Substitutions at an antibody interface with an FHA domain

The surface covered by this antibody Fv is a patch of beta strands and adjoining loops, mixing hydrophobic and charged side chains, on an FHA domain-containing protein from Actinomycetota. All structures and outcomes here come from structure prediction, and no binding has been measured.

Target: MLVDEGTDVHETGELALVGSLVCVECGYSISLSVSDELPRCPACGGSRFRRASMFESPTVDADAISPAAALPTWLDSVRKQLEPGDQSVAFEYEGEPVVVSLEEGWTRIGRSGSADIQLDDATVSRRHALIIRTPDDDLRALDDRSLNGLFVNGERVEWAPLVDGDELEIGCYRLYVLES

Starting Fv: VH: DVQLQESGPSLVKPSQTLSLTCSVTGDSVSRNMWSWIRKFPGNRLEYMGYVTPSDLTGYNPSLKSRISITRDTSKNQYYLDLNSVTTEDTATYYCANFFIEYWGQGTLVTVSA VL: DIVLTQSPATLSVTPGNSVSLSCRASQSVRKYLHWYQQKSHESPRLLIKAADKLESGIPSRFSGSGSGTDFTLSINSVETEDFGMYFCQQDYQILATFGGGTKLEIK

This is the structural model for those sequences.
């Protein structure tokens, strides 16, 4: 650890509040004029930053994004109820499974009331992700300028193919891709 | 069936902006992702960029400072603007859907003084 | 940036013979590699998607294989309408890239 404040190192893709951050590898400063995801360092490509000590800023809590865990027990029950050819995402809301069918074209996921899948939580960006279904039922996920990132099977992505059983992490939500 | 049609000038002078329109029928510009692709003399294809339903764009890094892709969903059209063209931008320009399943007919644009 | 290298650059064939065209990716694209044909004065036409899935309306003499970095387009019993350019394309990354093409021509 190159910084003396231990827990205040910020990584690329992490939500950061306005202010200045300094790359821990090369010392390059970036300034955020609005809350945004940290980029890779433009100078060296490094992924780690520290605050420039102007004001203490909160980091996005990594614990709000659950680590990969065993599949939910309800998933098998939902899977058995799908009709042949269904492509869906499933997630838990207030202890109950929610299943949303994916239509051909694109599906918006985000906190916004205009999203096709609305995930109403502060950890979810208003425009968070897109799922795209082709006429041939190919599925892809795209990060739609999210602050906390889009993760597929535990890895942060900007763009990824999706297959049956994949887990999307969007803020505090976990969505499971189901194909029958 | 989805059909795409490019329109715009066939001749553009160096340093000007090349502006092309793609008219889409059989699908909604607002509902899908759309692309521009060009083919140079000598048969080299270059992916230029895309636009999404949320107006997120992605551009080939070689064009990033010069390219803009926009949409007008009321006309079911999307557009290419390529600034500060040189003779090296002479190519056949295609619109296509994002997954490059449907192509326009292509329009040859010559950049010449 | 994923570079797609096609070989050979030109392939001369007598109609009725079979050919294979190669596409090699600089890093794995899994099965997200697609093949296009472009004849003179036409737009490109999708032949094969996802390495081996034949597009609707494409003759069964066309087939694709491979995954990861090495891909092959095969044409059994080449017909005269098959002559033209062939391109591979990947969309494993969001910005697609194309191979340099193989010209299939009459011997």
């Amino acid at each position: 650890m190159l910084v003396d404040e231990g827990t205040d190192v910020h990584e690329t893709g992490e939500l950061a509040l306005v202010g200045s951050l300094v790359c821990v590898e090369c010392g390059y400063s970036i300034s955020l004029s609005v809350s945004d995801e940290l980029p890779r360092c433009p100078a060296c490509g490094g992924s780690r930053f520290r605050r420039a000590s102007m004001f203490e800023s909160p980091t996005v809590d990594a614990d709000a994004i659950s680590p990969a865990a065993a599949l939910p027990t309800w998933l098998d029950s939902v899977r058995k109820q799908l009709e042949p050819g269904d492509q869906s995402v499933a997630f838990e809301y207030e202890g109950e499974p929610v299943v949303v069918s994916l239509e051909e074209g694109w599906t918006r996921i985000g906190r916004s009331g205009s999203a096709d899948i609305q995930l109403d939580d502060a950890t979810v960006s208003r425009r968070h992700a897109l799922i795209i279904r082709t006429p041939d039922d190919d599925l892809r996920a795209l990060d739609d300028r999210s602050l906390n990132g889009l993760f597929v099977n535990g890895e942060r992505v900007e763009w990824a193919p999706l297959v049956d059983g994949d887990e999307l992490e969007i803020g505090c939500y976990r969505l499971y891709v189901l194909e029958s | 069936d989805v059909q795409l049609q490019e329109s715009g000038p066939s001749l553009v002078k160096p340093s000007q902006t090349l502006s092309l329109t793609c008219s889409v029928t059989g699908d909604s510009v607002s509902r899908n992702m759309w692309s521009w692709i060009r083919k140079f003399p000598g048969n080299r294809l270059e992916y230029m960029g895309y636009v999404t339903p949320s107006d997120l764009t992605g551009y080939n890094p070689s064009l990033k400072s010069r390219i803009s892709i926009t949409r007008d969903t009321s006309k079911n059209q999307y557009y290419l603007d390529l600034n500060s063209v040189t003779t090296e931008d002479t190519a056949t320009y295609y619109c296509a859907n994002f997954f490059i399943e449907y192509w326009g007919q292509g329009t040859l644009v010559t950049v010449s003084a | 940036d994923i570079v797609l290298t096609q070989s050979p650059a030109t392939l001369s064939v007598t109609p009725g013979n079979s050919v294979s065209l190669s596409c090699r990716a600089s890093q794995s694209v899994r099965k997200y590699l697609h093949w296009y044909q472009q004849k003179s004065h036409e737009s490109p036409r999708l032949l094969i998607k996802a390495a081996d899935k034949l597009e609707s309306g494409i003759p069964s003499r066309f087939s694709g294989s491979g995954s990861g970095t090495d891909f092959t387009l095969s044409i059994n019993s080449v017909e005269t309408e098959d002559f033209g350019m062939y391109f591979c394309q990947q969309d494993y990354q969001i910005l697609a890239t194309f191979g340099g093409g193989t010209k299939l021509e009459i011997k």

The prefixes H: and L: mark the antibody's heavy and light chains, and unprefixed residues belong to the target. Numbering is sequential along each chain. Each step is compared with the current lead, initially the starting Fv.

Step 1. H:Ser54Asp/L:Ile94Thr changes a CDR-H2 serine that hydrogen-bonds to Arg127, Asp144 and Arg145, and a CDR-L3 isoleucine resting on Leu142 and Trp159. When the pair is modeled, the complex is destabilized. H:Asp54 trades those hydrogen bonds for a salt bridge to Arg108, perhaps because Asp144 repels it. L:Thr94 makes a backbone hydrogen bond to Trp159 but gives up the hydrophobic packing.

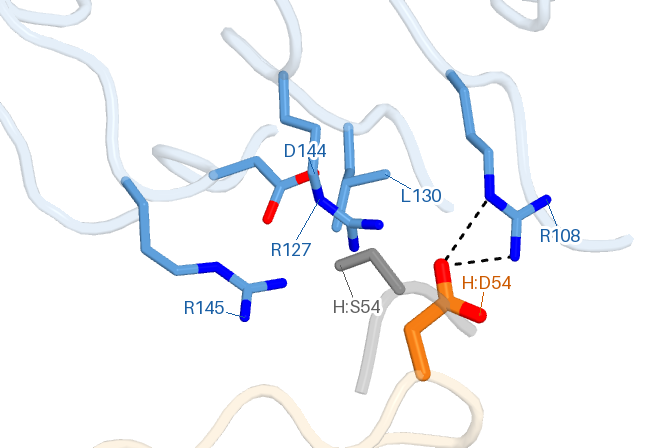
H:Ser54Asp near Arg108, Arg127, Asp144 and Arg145, with the old side chain gray, the new one orange and target residues blue. In every panel, a dashed line is a polar contact in that particular model; the discussion ignores those that don't recur across predictions.

Step 2. L:Tyr92Met/L:Ile94Phe alters the same isoleucine and a CDR-L3 tyrosine that lies against Pro161 and forms a backbone hydrogen bond with Trp159. The bottom line is poorer predicted binding. L:Met92 only grazes its neighbors, while L:Phe94 meets Glu158 and Trp159 but misses Leu142. Both new side chains are hydrophobic, so shape probably matters too.

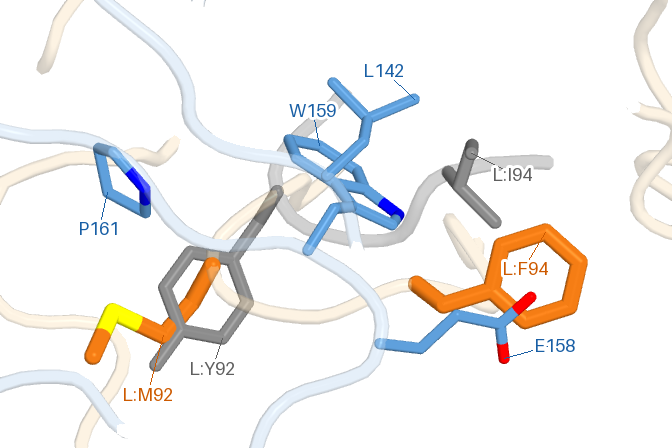
L:Tyr92Met/L:Ile94Phe beside Leu142, Glu158, Trp159 and Pro161.

Step 3. H:Phe99Leu/L:Asp91Glu replaces a CDR-H3 ring nestled among Ile132, Thr134, Arg140 and Trp159. It also lengthens a CDR-L3 aspartate that has a salt bridge to Arg140 and backbone hydrogen bonds to Arg140 and Trp159. Judged against the current lead, the modeled hold is looser. H:Leu99 reaches only Thr134, and L:Glu91 keeps just the salt bridge. Preserving charge and hydrophobicity apparently does not preserve fit.

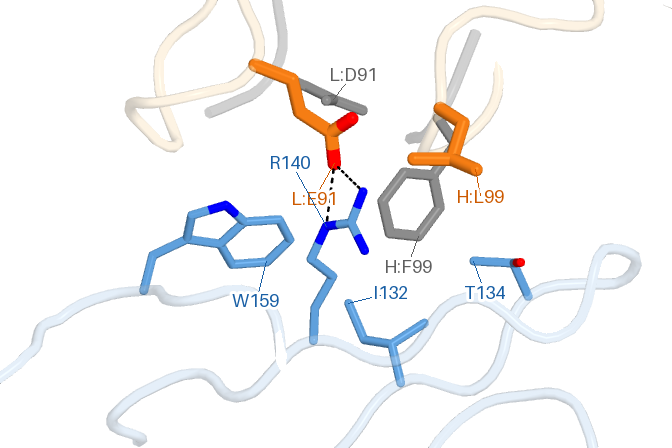
H:Phe99Leu/L:Asp91Glu with Ile132, Thr134, Arg140 and Trp159.

Step 4. H:Thr52Asp/H:Leu56Met/L:Tyr92Arg changes the tyrosine on Pro161 and two CDR-H2 residues: a threonine skimming Leu130 and Leu142, and a leucine packed against Leu142 and Arg145. In the model, the complex is greatly destabilized. No reliable binding arrangement emerges, so the new contacts are unknown. Placing charges beside nonpolar surface may be costly, but no single substitution can be blamed.

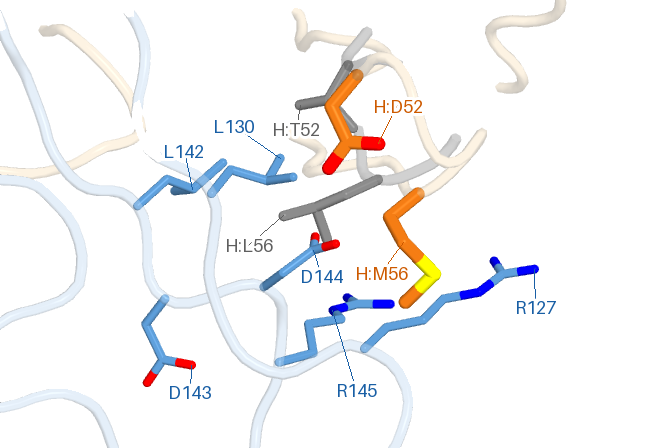
H:Thr52Asp/H:Leu56Met near Leu130, Leu142, Asp144 and Arg145.

Step 5. H:Ser54Thr/L:Ile94Leu revisits the serine bonded to the target's loops and the isoleucine on Leu142 and Trp159. The result is improved predicted binding, and this variant becomes the current lead. H:Thr54 still hydrogen-bonds to Asp144 and Arg145, while L:Leu94 retains both packing partners and adds Glu158. Unlike the pair in step 1, these substitutions keep a neutral hydroxyl and an aliphatic side chain, plausibly refining the fit while preserving the chemistry.

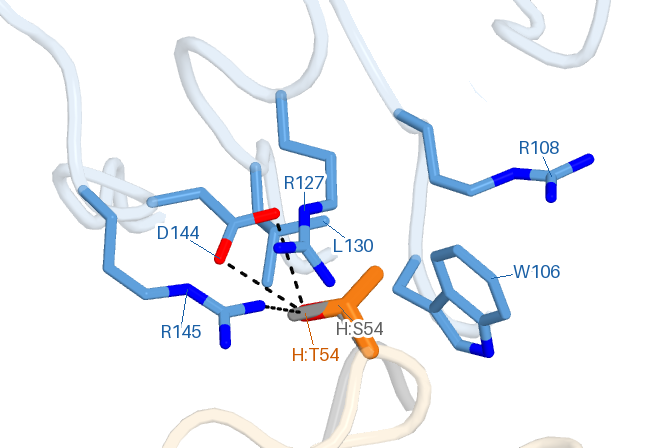
H:Ser54Thr beside Arg127, Leu130, Asp144 and Arg145.

Step 6. H:Leu56Val/H:Phe98Leu shrinks the leucine on Leu142 and Arg145, along with a CDR-H3 phenylalanine on Trp159. Relative to the current lead, the predicted grip is looser. H:Leu98 still touches Trp159, but H:Val56 meets Asp144 and Arg145, and both it and L:Leu94 lose Leu142. Valine may be too short to cover that hydrophobic spot.

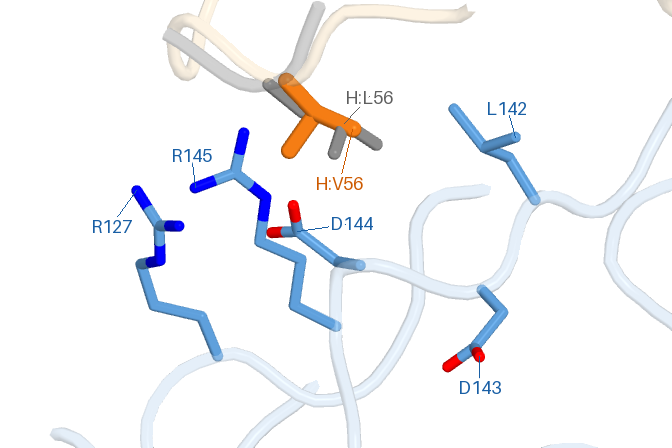
H:Leu56Val with Leu142, Asp144 and Arg145.

Step 7. H:Asp55Tyr/L:Tyr32Asp changes a CDR-H2 aspartate that brushes Arg145 and a CDR-L1 tyrosine lying on Arg140 and Pro161. Modeling the pair destabilizes the complex severely. H:Tyr55 remains peripheral. L:Asp32 gains a salt bridge to Arg140, but the ring's packing disappears, as do the contacts of H:Phe99 with Arg140 and L:Tyr92 with Pro161. An exposed ion pair is probably poor compensation for this aromatic cluster.

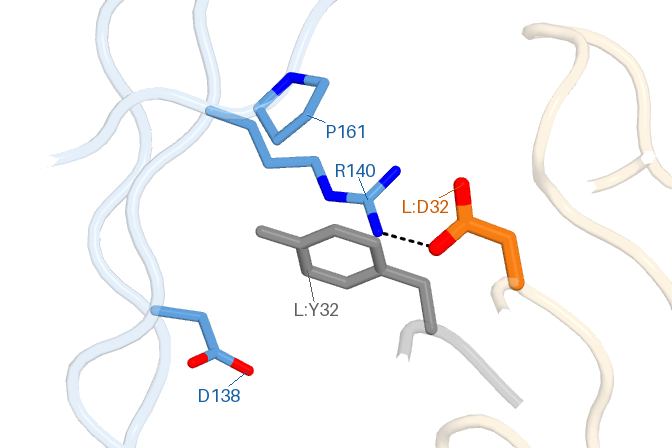
L:Tyr32Asp near Asp138, Arg140 and Pro161.

Step 8. H:Pro53Ser/H:Phe99Leu replaces a CDR-H2 proline resting on Trp106 and the ring between Ile132, Thr134, Arg140 and Trp159. The net effect is much poorer predicted binding. H:Ser53 scarcely reaches Trp106, the backbone hydrogen bond between H:Arg31 and Trp106 is lost, and H:Leu99 again keeps only Thr134. Thinning the packing at two separate sites likely compounds the cost.

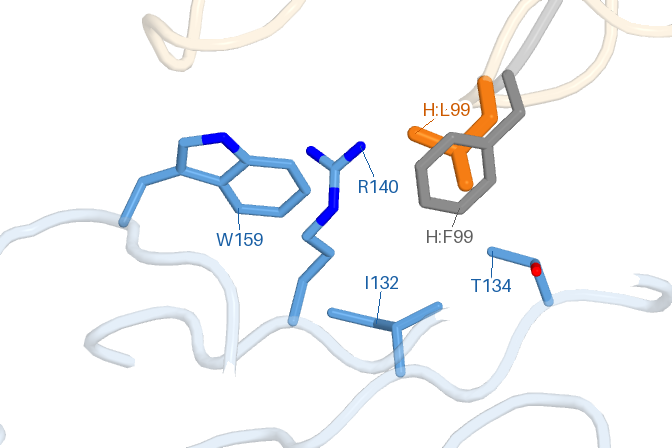
H:Phe99Leu among Ile132, Thr134, Arg140 and Trp159.

Step 9. H:Phe99Val/L:Tyr92His alters that same CDR-H3 ring and the tyrosine touching Trp159 and Pro161. Against the current lead, the computed hold is looser. H:Val99, like leucine, contacts only Thr134, which suggests that smaller aliphatic groups cannot span this site. L:His92 preserves the backbone hydrogen bond but loses Pro161. H:Glu101 and L:Glu55 no longer crowd the like-charged Asp136, but any relief appears insufficient.

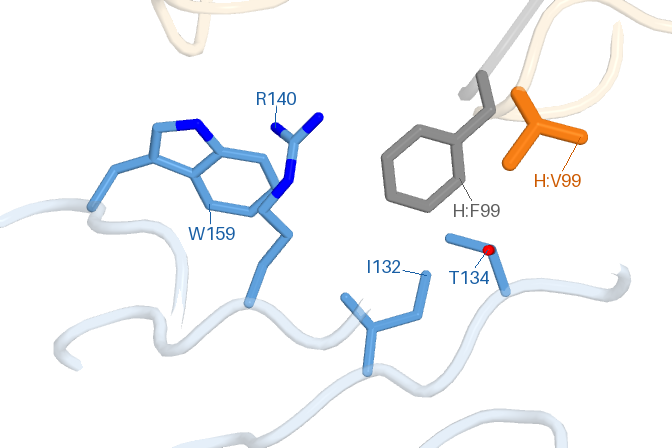
H:Phe99Val among Ile132, Thr134, Arg140 and Trp159.

Step 10. H:Pro53Phe/H:Phe98Tyr changes the proline on Trp106 and the phenylalanine on Trp159. When these substitutions are modeled, the complex is stabilized, and both enter the current lead. H:Phe53 spreads across Trp106, Arg108 and Leu130, while H:Tyr98 stays on Trp159. H:Asn32 now hydrogen-bonds to Trp106 in place of H:Arg31. The wider coverage by H:Phe53 is a plausible cause, although it is not tested alone.

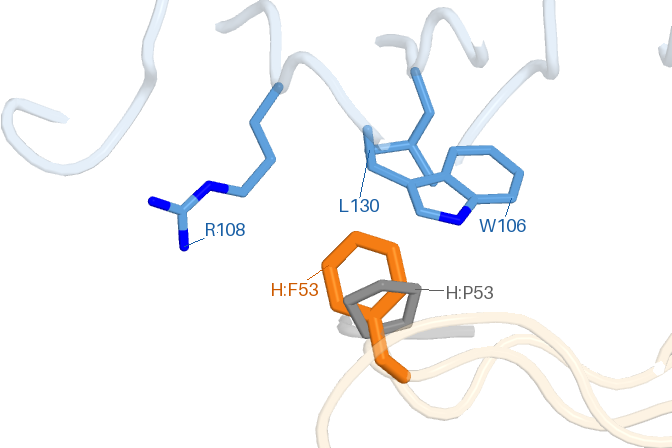
H:Pro53Phe against Trp106, Arg108 and Leu130.

Step 11. H:Leu56Tyr/L:Lys49Met replaces the leucine on Leu142 and Arg145, and a framework lysine that forms a salt bridge with Asp136. The upshot is far poorer predicted binding. The model cannot place the antibody with confidence, leaving no contacts to interpret. Tyrosine might fit the leucine's site badly, and methionine removes a positive charge where Asp136 faces antibody glutamates.

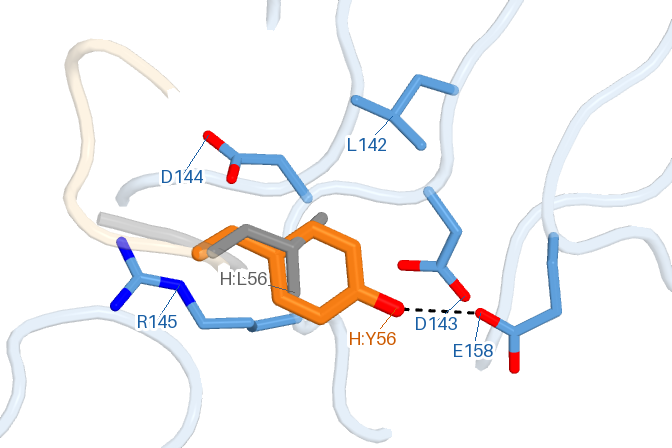
H:Leu56Tyr near Leu142, Asp144, Arg145 and Glu158.

Step 12. H:Asn32Val/L:Leu94Gln changes the CDR-H1 asparagine bonded to Trp106 and the leucine on Leu142 and Trp159. Compared with the current lead, the modeled hold is much looser. H:Val32 cannot form a side-chain hydrogen bond, and polar L:Gln94 keeps only Trp159. H:Phe99 also loses its packing on Trp159, and L:Asp91 and L:Tyr92 lose their backbone hydrogen bonds to it. L:Leu94 may therefore help seat the whole CDR-L3 loop.

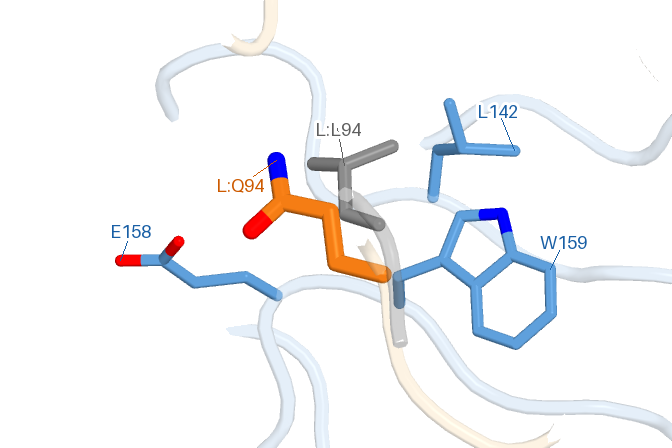
L:Leu94Gln beside Leu142, Glu158 and Trp159.

Step 13. H:Thr52Val/L:Asp52Ser/L:Gln93Thr alters a threonine grazing Leu142, a CDR-L2 aspartate with no consistent target contact, and a CDR-L3 glutamine brushing Trp159. The modeled complex is stabilized, and the current lead takes all three substitutions. H:Val52 lightly touches Leu130 and Leu142, L:Ser52 still lacks a regular partner, and L:Thr93 remains marginal. Valine may suit its nonpolar neighbors, but the contacts do not explain the gain.

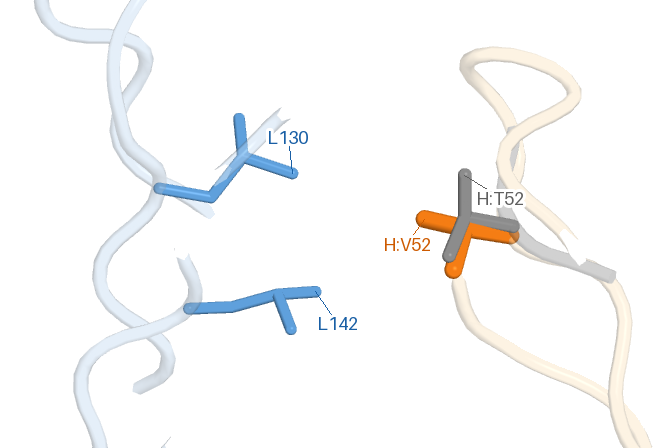
H:Thr52Val near Leu130 and Leu142.

Step 14. H:Phe53Met/L:Tyr32Ile replaces the ring covering Trp106, Arg108 and Leu130, and the ring on Arg140 and Pro161. The bottom line is much poorer predicted binding. H:Met53 loses Leu130. L:Ile32 keeps both partners, but L:Tyr92 loses its backbone hydrogen bond to Trp159. A new salt bridge between L:Lys53 and Asp138 does not offset the losses. Flat rings probably cover these arginine-containing sites better than nonaromatic side chains do.

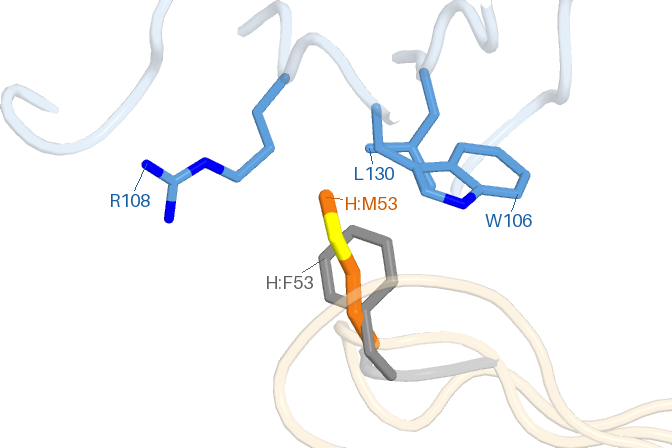
H:Phe53Met against Trp106, Arg108 and Leu130.

The best design overall comes from step 13 and carries H:Thr52Val/H:Pro53Phe/H:Ser54Thr/H:Phe98Tyr and L:Asp52Ser/L:Gln93Thr/L:Ile94Leu. Its interface is modeled with confidence, and it is predicted to bind far better than the starting Fv.

Final Fv: VH: DVQLQESGPSLVKPSQTLSLTCSVTGDSVSRNMWSWIRKFPGNRLEYMGYVVFTDLTGYNPSLKSRISITRDTSKNQYYLDLNSVTTEDTATYYCANYFIEYWGQGTLVTVSA VL: DIVLTQSPATLSVTPGNSVSLSCRASQSVRKYLHWYQQKSHESPRLLIKAASKLESGIPSRFSGSGSGTDFTLSINSVETEDFGMYFCQQDYTLLATFGGGTKLEIK

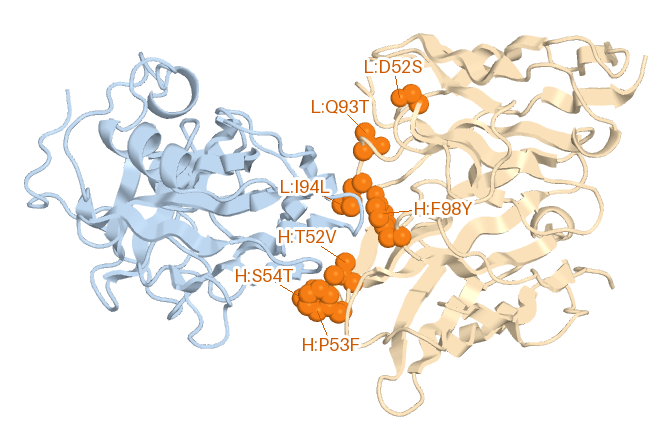
The whole final complex, with the target pale blue, the antibody pale orange and the side chains that differ from the start as orange spheres.

Because every step combines substitutions, preferences at individual positions are inferences. The predictions favor aromatic coverage of the target's strands: phenylalanine at H:53 over Trp106, Arg108 and Leu130, phenylalanine at H:99 among Ile132, Thr134, Arg140 and Trp159, tyrosine at H:98 on Trp159, and tyrosines at L:32 and L:92 around Pro161. They also favor leucines at H:56 and L:94, both reaching Leu142.

The preferred polar partners are threonine at H:54 for Asp144 and Arg145, asparagine at H:32 for Trp106, aspartate at L:91 for Arg140, and lysine at L:49 for Asp136. The models argue against shrinking the rings, uncovering Leu142, disturbing the backbone hydrogen bonds between CDR-L3 and Trp159, or trading established packing and hydrogen bonds for a new salt bridge.